# Reading a nanobody's interface with HlyU

The nanobody in this design series covers a patch of strands and loops on the transcriptional activator HlyU, where hydrophobic side chains sit among charged ones and exposed backbone.

Target sequence: MSFLKRLFGGGSSEAPAAKTTASDPVDYKGFSIQATPFQEGGQYQTCGVIRKEIGGETKEYRFIRADRFTSVDDATDITLRKAKQLVDEQGERLFQ

Starting nanobody: DVQLVESGGGLVQAGGSLRLSCAASGFIYSSDLLYWGRQAPGKGREWVSGIFVSDGNSAYASSVKGRFTISRDNAKNTLYLQMNNLKPEDTALYYCAKVSQTSTTFPIYWGQGTQVTVSS

The two are predicted to dock like this:
């Protein structure tokens, strides 16, 4: 499958996000968790990623919630709290 | 390059159903989030529903939960929004979008939208 170059700053019908909102990764019980909120309609959507190295491979679990905030810090805090809950409840089962 | 083209909008009576499609031309990465938004006349944009490519995890705005279903066909690079029990309040321009989730930048790519009009 051919790799298509992403159109930087030039998508005539589309614009890139204005700035990064990814948190620094946080280590939690051997997992790496990171909030990745994005702004739509003046609010940040809560979403994130949980990663772990298993068998020499980086496994990822991505999640999104309905909660939205005007503050990126609030979206980040809630996302990280949800990520910790997911790790506590499911651990490596997140990657099955 | 990613282009997003919506279709399936139209005029429908309250209580009816529509299925919107969003065809993506270009590469969709496993880390991408695809979503539907809408904008009613004279109002701000409202996020409706989103789904992750990698694991299919999704969420819905409370105003549509239980009535709308987001899905995708990975083989066709197509995102869907099944809209049931439509209400006049659902009248809006519906657009699909892709959020590229890189480590430093979250560019968003939008389609031009498809009009949904729900008559009472």
């Amino acid at each position: 499958m051919s790799f298509l170059k992403r159109l930087f700053g030039g998508g005539s019908s589309e614009a890139p996000a204005a700035k990064t909102t990814a948190s620094d990764p946080v280590d939690y019980k051997g997992f790496s968790i990171q909030a990745t909120p994005f702004q739509e309609g003046g609010q940040y959507q809560t979403c994130g990623v949980i990663r772990k190295e298993i068998g020499g491979e980086t496994k990822e679990y991505r999640f999104i919630r309905a909660d939205r905030f005007t503050s990126v810090d609030d979206a980040t805090d809630i996302t990280l709290r949800k990520a910790k809950q997911l790790v506590d409840e499911q651990g490596e089962r997140l990657f099955q | 390059d990613v282009q997003l083209v919506e279709s399936g909008g139209g005029l429908v009576q309250a209580g009816g159903s529509l299925r919107l499609s969003c065809a993506a031309s270009g590469f969709i990465y496993s880390s991408d989030l695809l979503y539907w938004g809408r904008q009613a006349p004279g109002k701000g944009r409202e996020w409706v529903s989103g789904i992750f490519v990698s694991d299919g995890n999704s969420a819905y705005a409370s105003s549509v939960k239980g009535r709308f279903t987001i899905s995708r066909d990975n083989a066709k690079n197509t995102l869907y929004l099944q809209m049931n029990n439509l209400k006049p309040e659902d009248t809006a321009l519906y657009y699909c979008a892709k959020v590229s989730q890189t480590s430093t930048t979250f560019p968003i790519y939008w389609g031009q939208g498809t009009q949904v009009t729900v008559s009472s």

Every structure and binding change here is computed, not measured in the lab. Numbering runs sequentially along each chain, without an antibody scheme.

At the start, the binder's CDR1 loop covers target Phe38, CDR2 lies along target Tyr61 to Arg65, and CDR3 reaches target Thr36 and its neighbors. Each trial mutates the current lead, the best design so far, and is compared with it.

## Trial 1: F106V

Problem: Does the F106V variant hold onto the target as well as before?

Solution: No, it is predicted to hold less well, and is dropped. In CDR3, Phe106 rests against target Ala22, Thr36 and Pro37. Valine instead meets target Thr20 and pairs its backbone with Ala18, which apparently does not repay the lost aromatic packing.

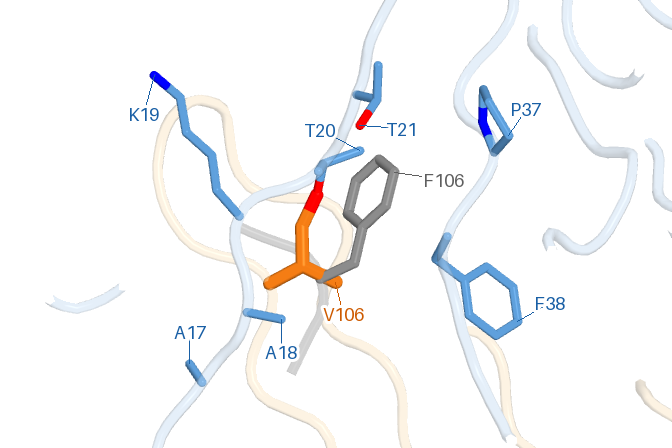
F106V near target Ala18, Thr20 and Pro37, with the old side chain gray, the new one orange and target residues blue. Dashes in these pictures mark polar contacts in a single prediction; the description keeps to bonds found in a majority of the models.

## Trial 2: Q101I

Problem: How does Q101I stack up against the current lead?

Solution: Behind it in predicted binding. Gln101 in CDR3 hydrogen-bonds to target Thr36, whereas isoleucine can only lean against it. That bond probably matters, though binder Trp110 also loses contact with target Ala15.

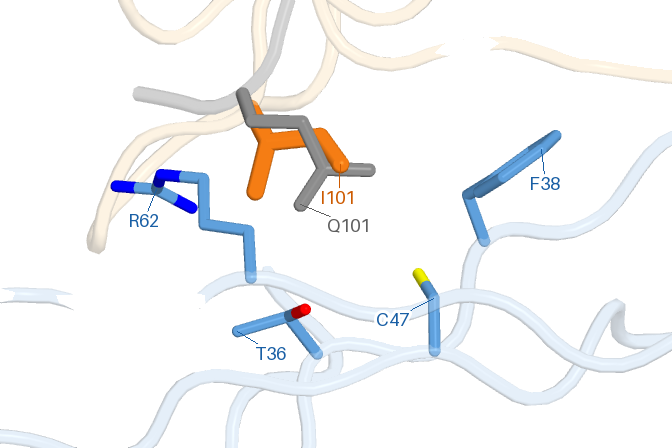
Q101I near target Thr36, Phe38 and Arg62.

## Trial 3: Y35A/F106K

Problem: Should I prioritize Y35A/F106K when choosing binders to make?

Solution: No, predicted binding falls sharply. Tyr35 in CDR1 lies against target Phe38 and hydrogen-bonds to Glu40, while binder Phe106 covers target Pro37. Removing both rings and adding a charge plausibly undermines the interface, but the variant cannot be placed reliably, and neither mutation can be blamed alone.

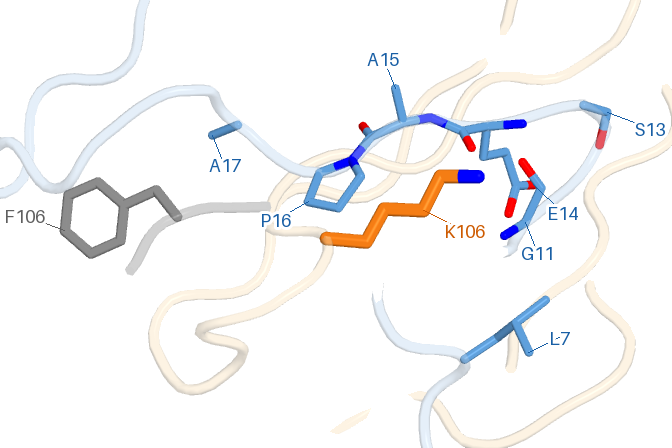
F106K, with the variant laid onto the earlier pose, near target Glu14, Ala15 and Pro16.

## Trial 4: Y35H/F52V

Problem: Does Y35H/F52V retain, exceed or fall short of the current lead's binding?

Solution: It is predicted to fall far short. Phe52 in CDR2 nestles against target Cys47, Arg62, Phe63 and Ile64. Valine may underfill that site, and histidine may lack tyrosine's reach to target Glu40. With no dependable bound structure, both ideas remain guesses.

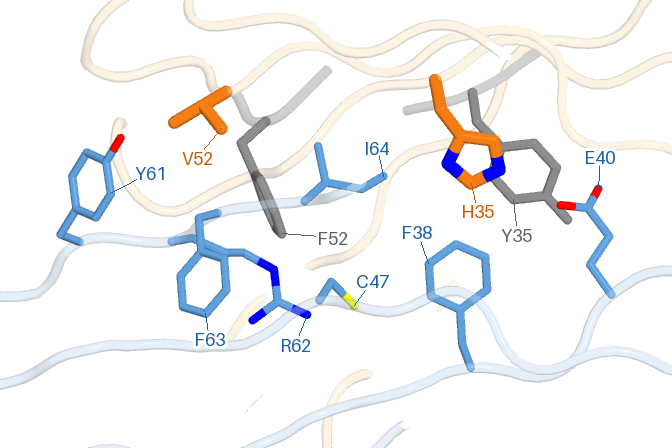
Y35H/F52V near target Phe38, Glu40, Cys47 and Ile64.

## Trial 5: I108T

Problem: Tighter or looser binding after I108T?

Solution: Tighter, by prediction, so this becomes the current lead. Ile108 in CDR3 only grazes target Ala15, Pro16, Phe38 and Gln39, while threonine settles against target Ala18. A smaller, more polar side chain may suit a spot where isoleucine finds little to cover.

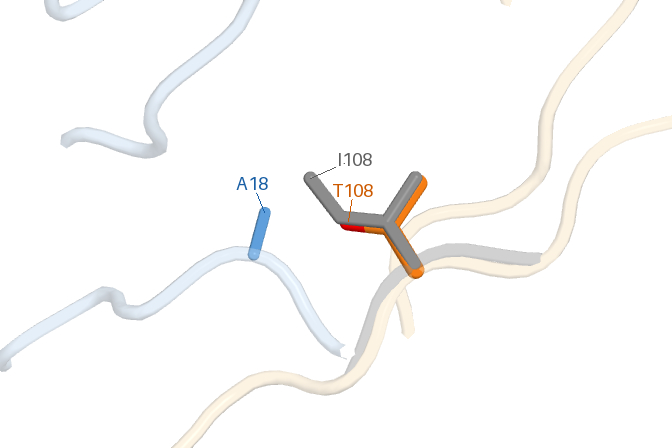
I108T beside target Ala18, with the old binder laid onto the new pose.

## Trial 6: F52W

Problem: Does the nanobody keep its grip with F52W?

Solution: No, the modelled grip weakens, so Phe52 stays. Tryptophan keeps the same neighbors and adds a hydrogen bond to the backbone of target Phe63, while binder Thr104 gains one to target Thr20. These contacts do not explain the loss; perhaps the larger ring fits awkwardly.

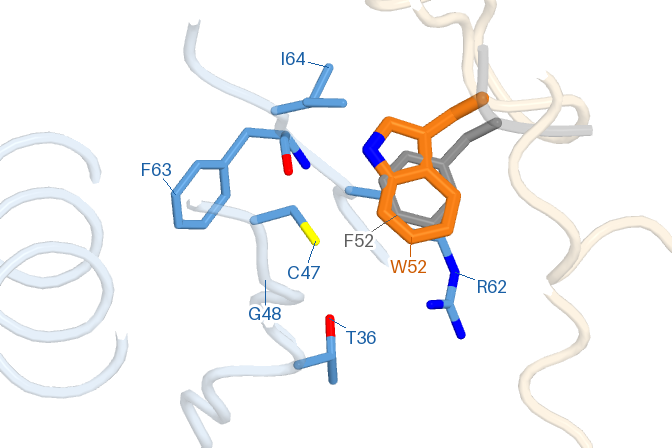
F52W among target Cys47, Arg62, Phe63 and Ile64.

## Trial 7: S54R

Problem: Where does S54R stand against the current lead?

Solution: Behind it on computed binding. Ser54 in CDR2 brushes target Arg62, and arginine only skims target Glu60 and Arg62. It may bring like charges together without earning a salt bridge.

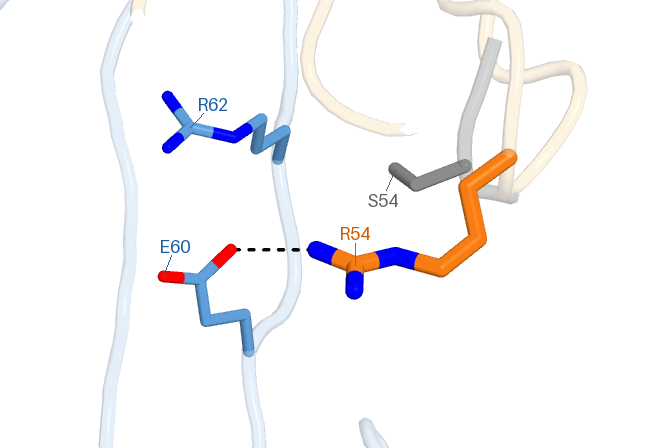
S54R near target Glu60 and Arg62.

## Trial 8: S58T

Problem: Is S58T worth prioritizing?

Solution: No, expected binding drops steeply. Ser58 in CDR2 hardly reaches target Ile64, yet the threonine variant has no convincing placement. The contacts do not explain this, though branching next to the backbone might disturb the local shape.

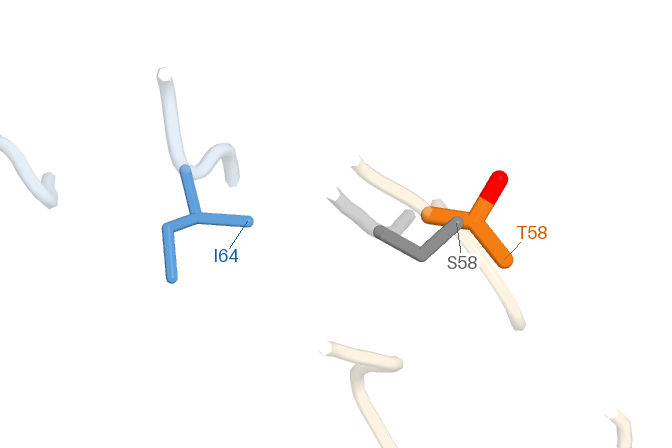
S58T beside target Ile64.

## Trial 9: D55N

Problem: Does D55N match, exceed or fall short of the current lead?

Solution: It exceeds it in predicted binding and is carried forward with I108T. Both aspartate and asparagine at this CDR2 position hydrogen-bond to the backbone of target Arg62. The contact alone cannot explain the gain, but a neutral amide may cost less to withdraw from water.

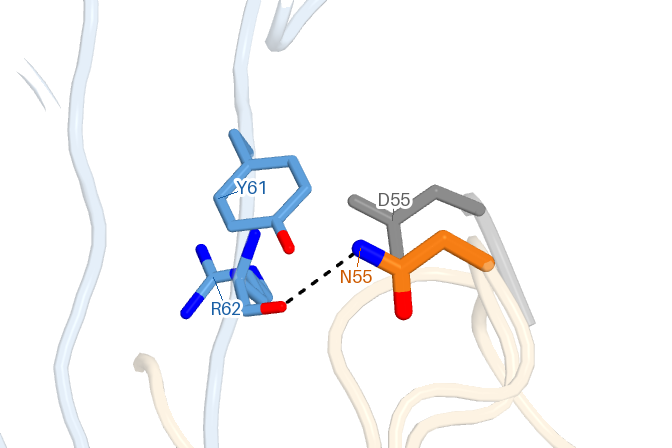
D55N beside target Tyr61 and Arg62.

## Trial 10: Y35M

Problem: Does Y35M tighten or loosen binding?

Solution: It loosens modelled binding, so Tyr35 stays. Methionine still touches target Phe38 and Glu40 but lacks the hydrogen bond to Glu40. The pose shifts, and binder Asn57 stops packing against target Tyr61. Tyrosine's hydroxyl likely helps position the nanobody.

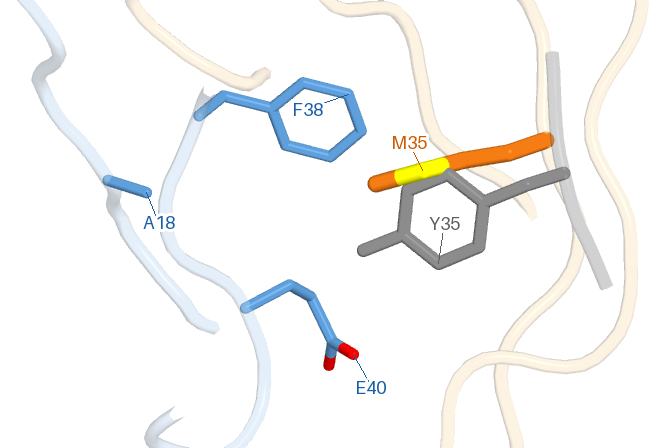
Y35M near target Phe38 and Glu40.

## Trial 11: P107E

Problem: Does the P107E variant hold on as well as the current lead?

Solution: Yes, about as well by prediction, and the lead is unchanged. Pro107 in CDR3 grazes target Ala15, while glutamate meets target Ala17 in a shifted pose. Binder Tyr95 and Trp110 gain contacts with target Glu40, and binder Thr104 pairs backbones with target Ala22. Losing the bond from binder Gln101 to target Thr36 may offset these gains.

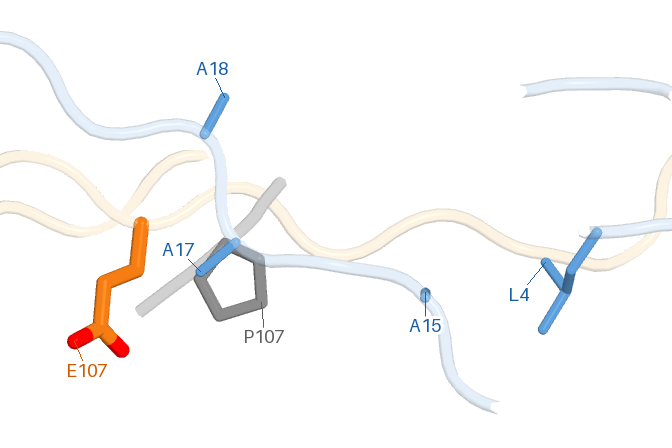
P107E near target Ala15, Ala17 and Ala18.

## Trial 12: F106V/P107E

Problem: How does F106V/P107E compare with the current lead?

Solution: Ahead in predicted binding, so both mutations are kept. By now Phe106 has no stable target contact, and Pro107 only brushes target Ala15. As the pose shifts, Val106 pairs backbones with target Thr20 and touches Thr36, while binder Glu107 lies against target Lys19. In the framework, Trp47 gains target Phe38 and Glu40, and Asp1 gains target Ser13, although binder Asn57 and Gln101 give up contacts.

F106V alone hurts the starting design and P107E alone is neutral, so the benefit seems to depend on context.

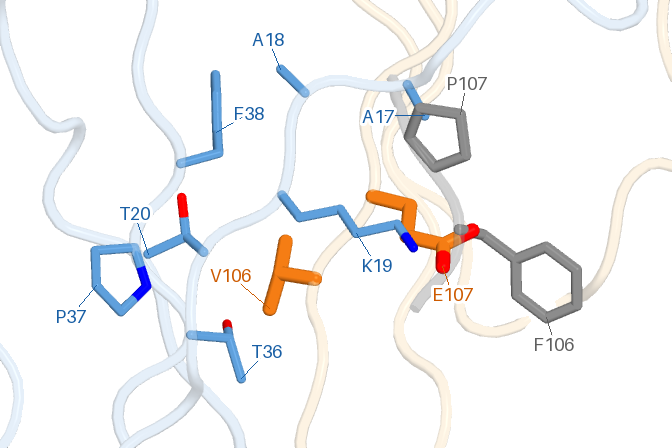
F106V/P107E near target Lys19, Thr20 and Thr36, with the old binder laid onto the new pose.

## Trial 13: V99T/V106F

Problem: Should V99T/V106F move up the list to make?

Solution: No, computed binding falls. In CDR3, Thr99 keeps valine's contact with target Phe38, and Phe106 adds that residue to its existing partners. But the pose shifts, and binder Asp1, Ser31 and Arg45 lose their packing against target Ser13, Arg62 and Glu40, respectively. Either the added polarity or the added bulk could be responsible.

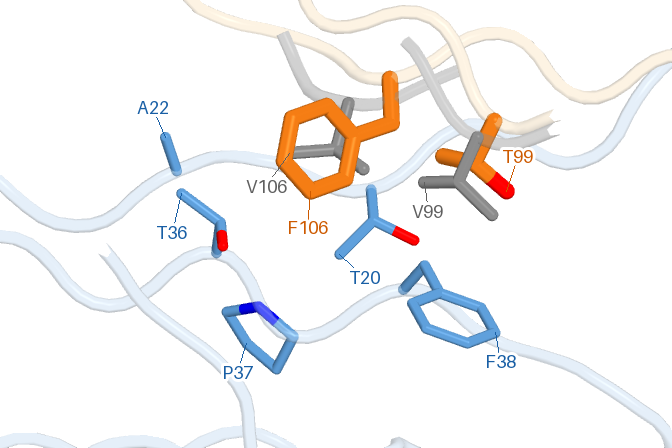
V99T/V106F near target Thr20, Thr36 and Phe38.

## Trial 14: S31R

Problem: Does S31R retain the current lead's binding, beat it or fall short?

Solution: It is expected to retain it, and is not adopted. Ser31 in CDR1 touches target Arg62, as does arginine, which puts like charges close together. New contacts from binder Asn57 and Leu93 to target Tyr61 and Phe3 may compensate, though binder Asp1 leaves target Ser13.

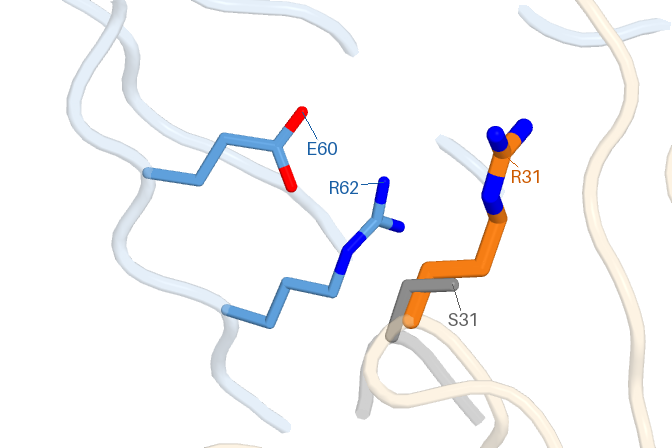
S31R near target Glu60 and Arg62.

## Trial 15: S103D

Problem: Tighter or looser with S103D?

Solution: Neither, really, in the prediction, so Ser103 stays. Both side chains at this CDR3 position scarcely reach target Gln34, so the new charge probably remains in water.

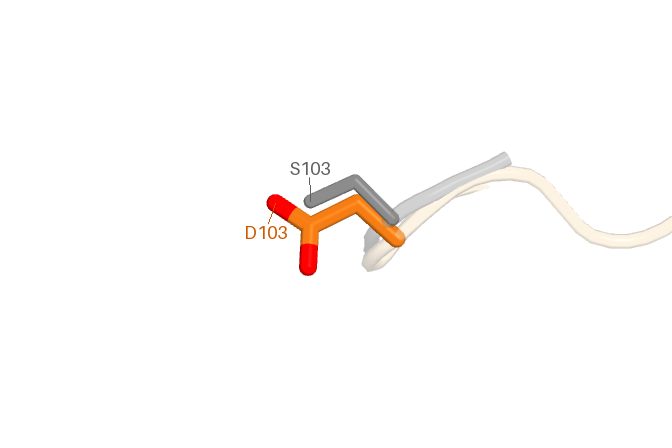
S103D, with no target residue close enough to draw.

## Trial 16: F52Y/Y109F

Problem: Does F52Y/Y109F hold the target as well as before?

Solution: Yes, its predicted hold is about the same, and the lead stands. Tyr52 keeps phenylalanine's partners, while Phe109 in CDR3 firms up a glancing contact with target Ala17. Elsewhere, gains and losses appear to balance: binder Gln101 trades target Gln34 for Thr36, for example, and binder Trp47 loses target Ile64.

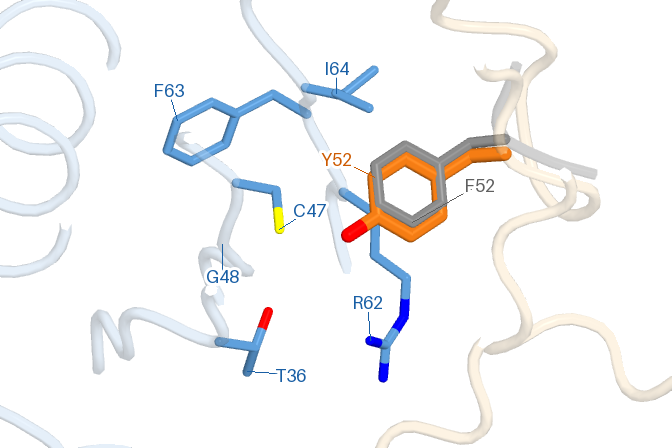
F52Y among target Cys47, Arg62, Phe63 and Ile64.

## Trial 17: S58M

Problem: How does S58M measure up to the current lead?

Solution: Roughly level in modelled binding, so Ser58 stays. Methionine, like serine, only skims target Ile64, though binder Asp1 loses its packing against target Ser13. Since a longer side chain is tolerated, threonine's trouble here more likely reflects branching than size.

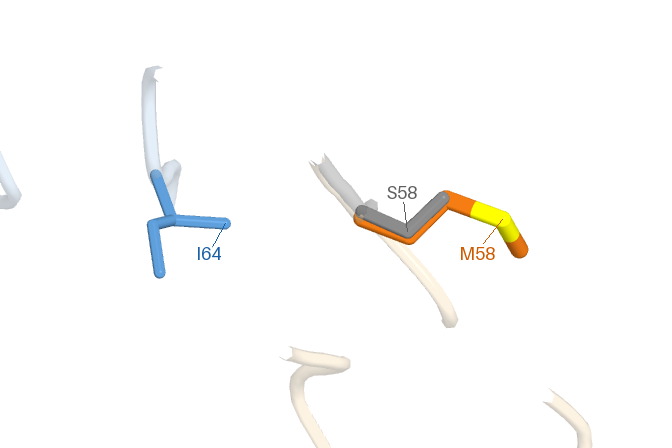
S58M beside target Ile64.

## The overall best: D55N/F106V/P107E/I108T

The design from trial 12 ranks highest, with predicted binding far better than the start's.

Final nanobody: DVQLVESGGGLVQAGGSLRLSCAASGFIYSSDLLYWGRQAPGKGREWVSGIFVSNGNSAYASSVKGRFTISRDNAKNTLYLQMNNLKPEDTALYYCAKVSQTSTTVETYWGQGTQVTVSS

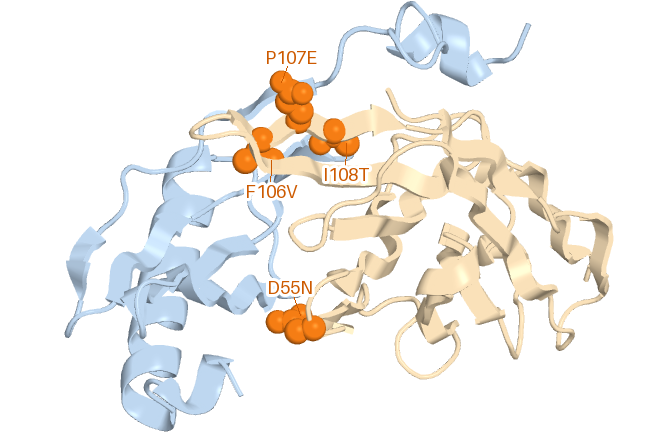
The final complex, with the target pale blue, the binder pale orange and the side chains that differ from the start as orange spheres.

## What HlyU wants from a binder

The predictions favor an aromatic core. Binder Tyr35 covers target Phe38 and bonds to Glu40, binder Trp47 packs broadly beside it, and a phenylalanine-sized ring at binder position 52 fills the site by target Cys47 and Ile64.

Around that core, they favor neutral hydrogen-bonding groups, notably binder Asn55 at the backbone of target Arg62 and binder Gln101 in CDR3. They also favor binder Val106, Glu107 and Thr108 together, running along target Ala18 to Thr20 with backbone hydrogen bonds.

The modelled results argue against replacing binder Tyr35, and against tryptophan at binder position 52, arginine at 54, threonine at 58 and isoleucine at 101. Binder positions 31 and 103 accept the charged side chains tried, but offer no predicted gain for them.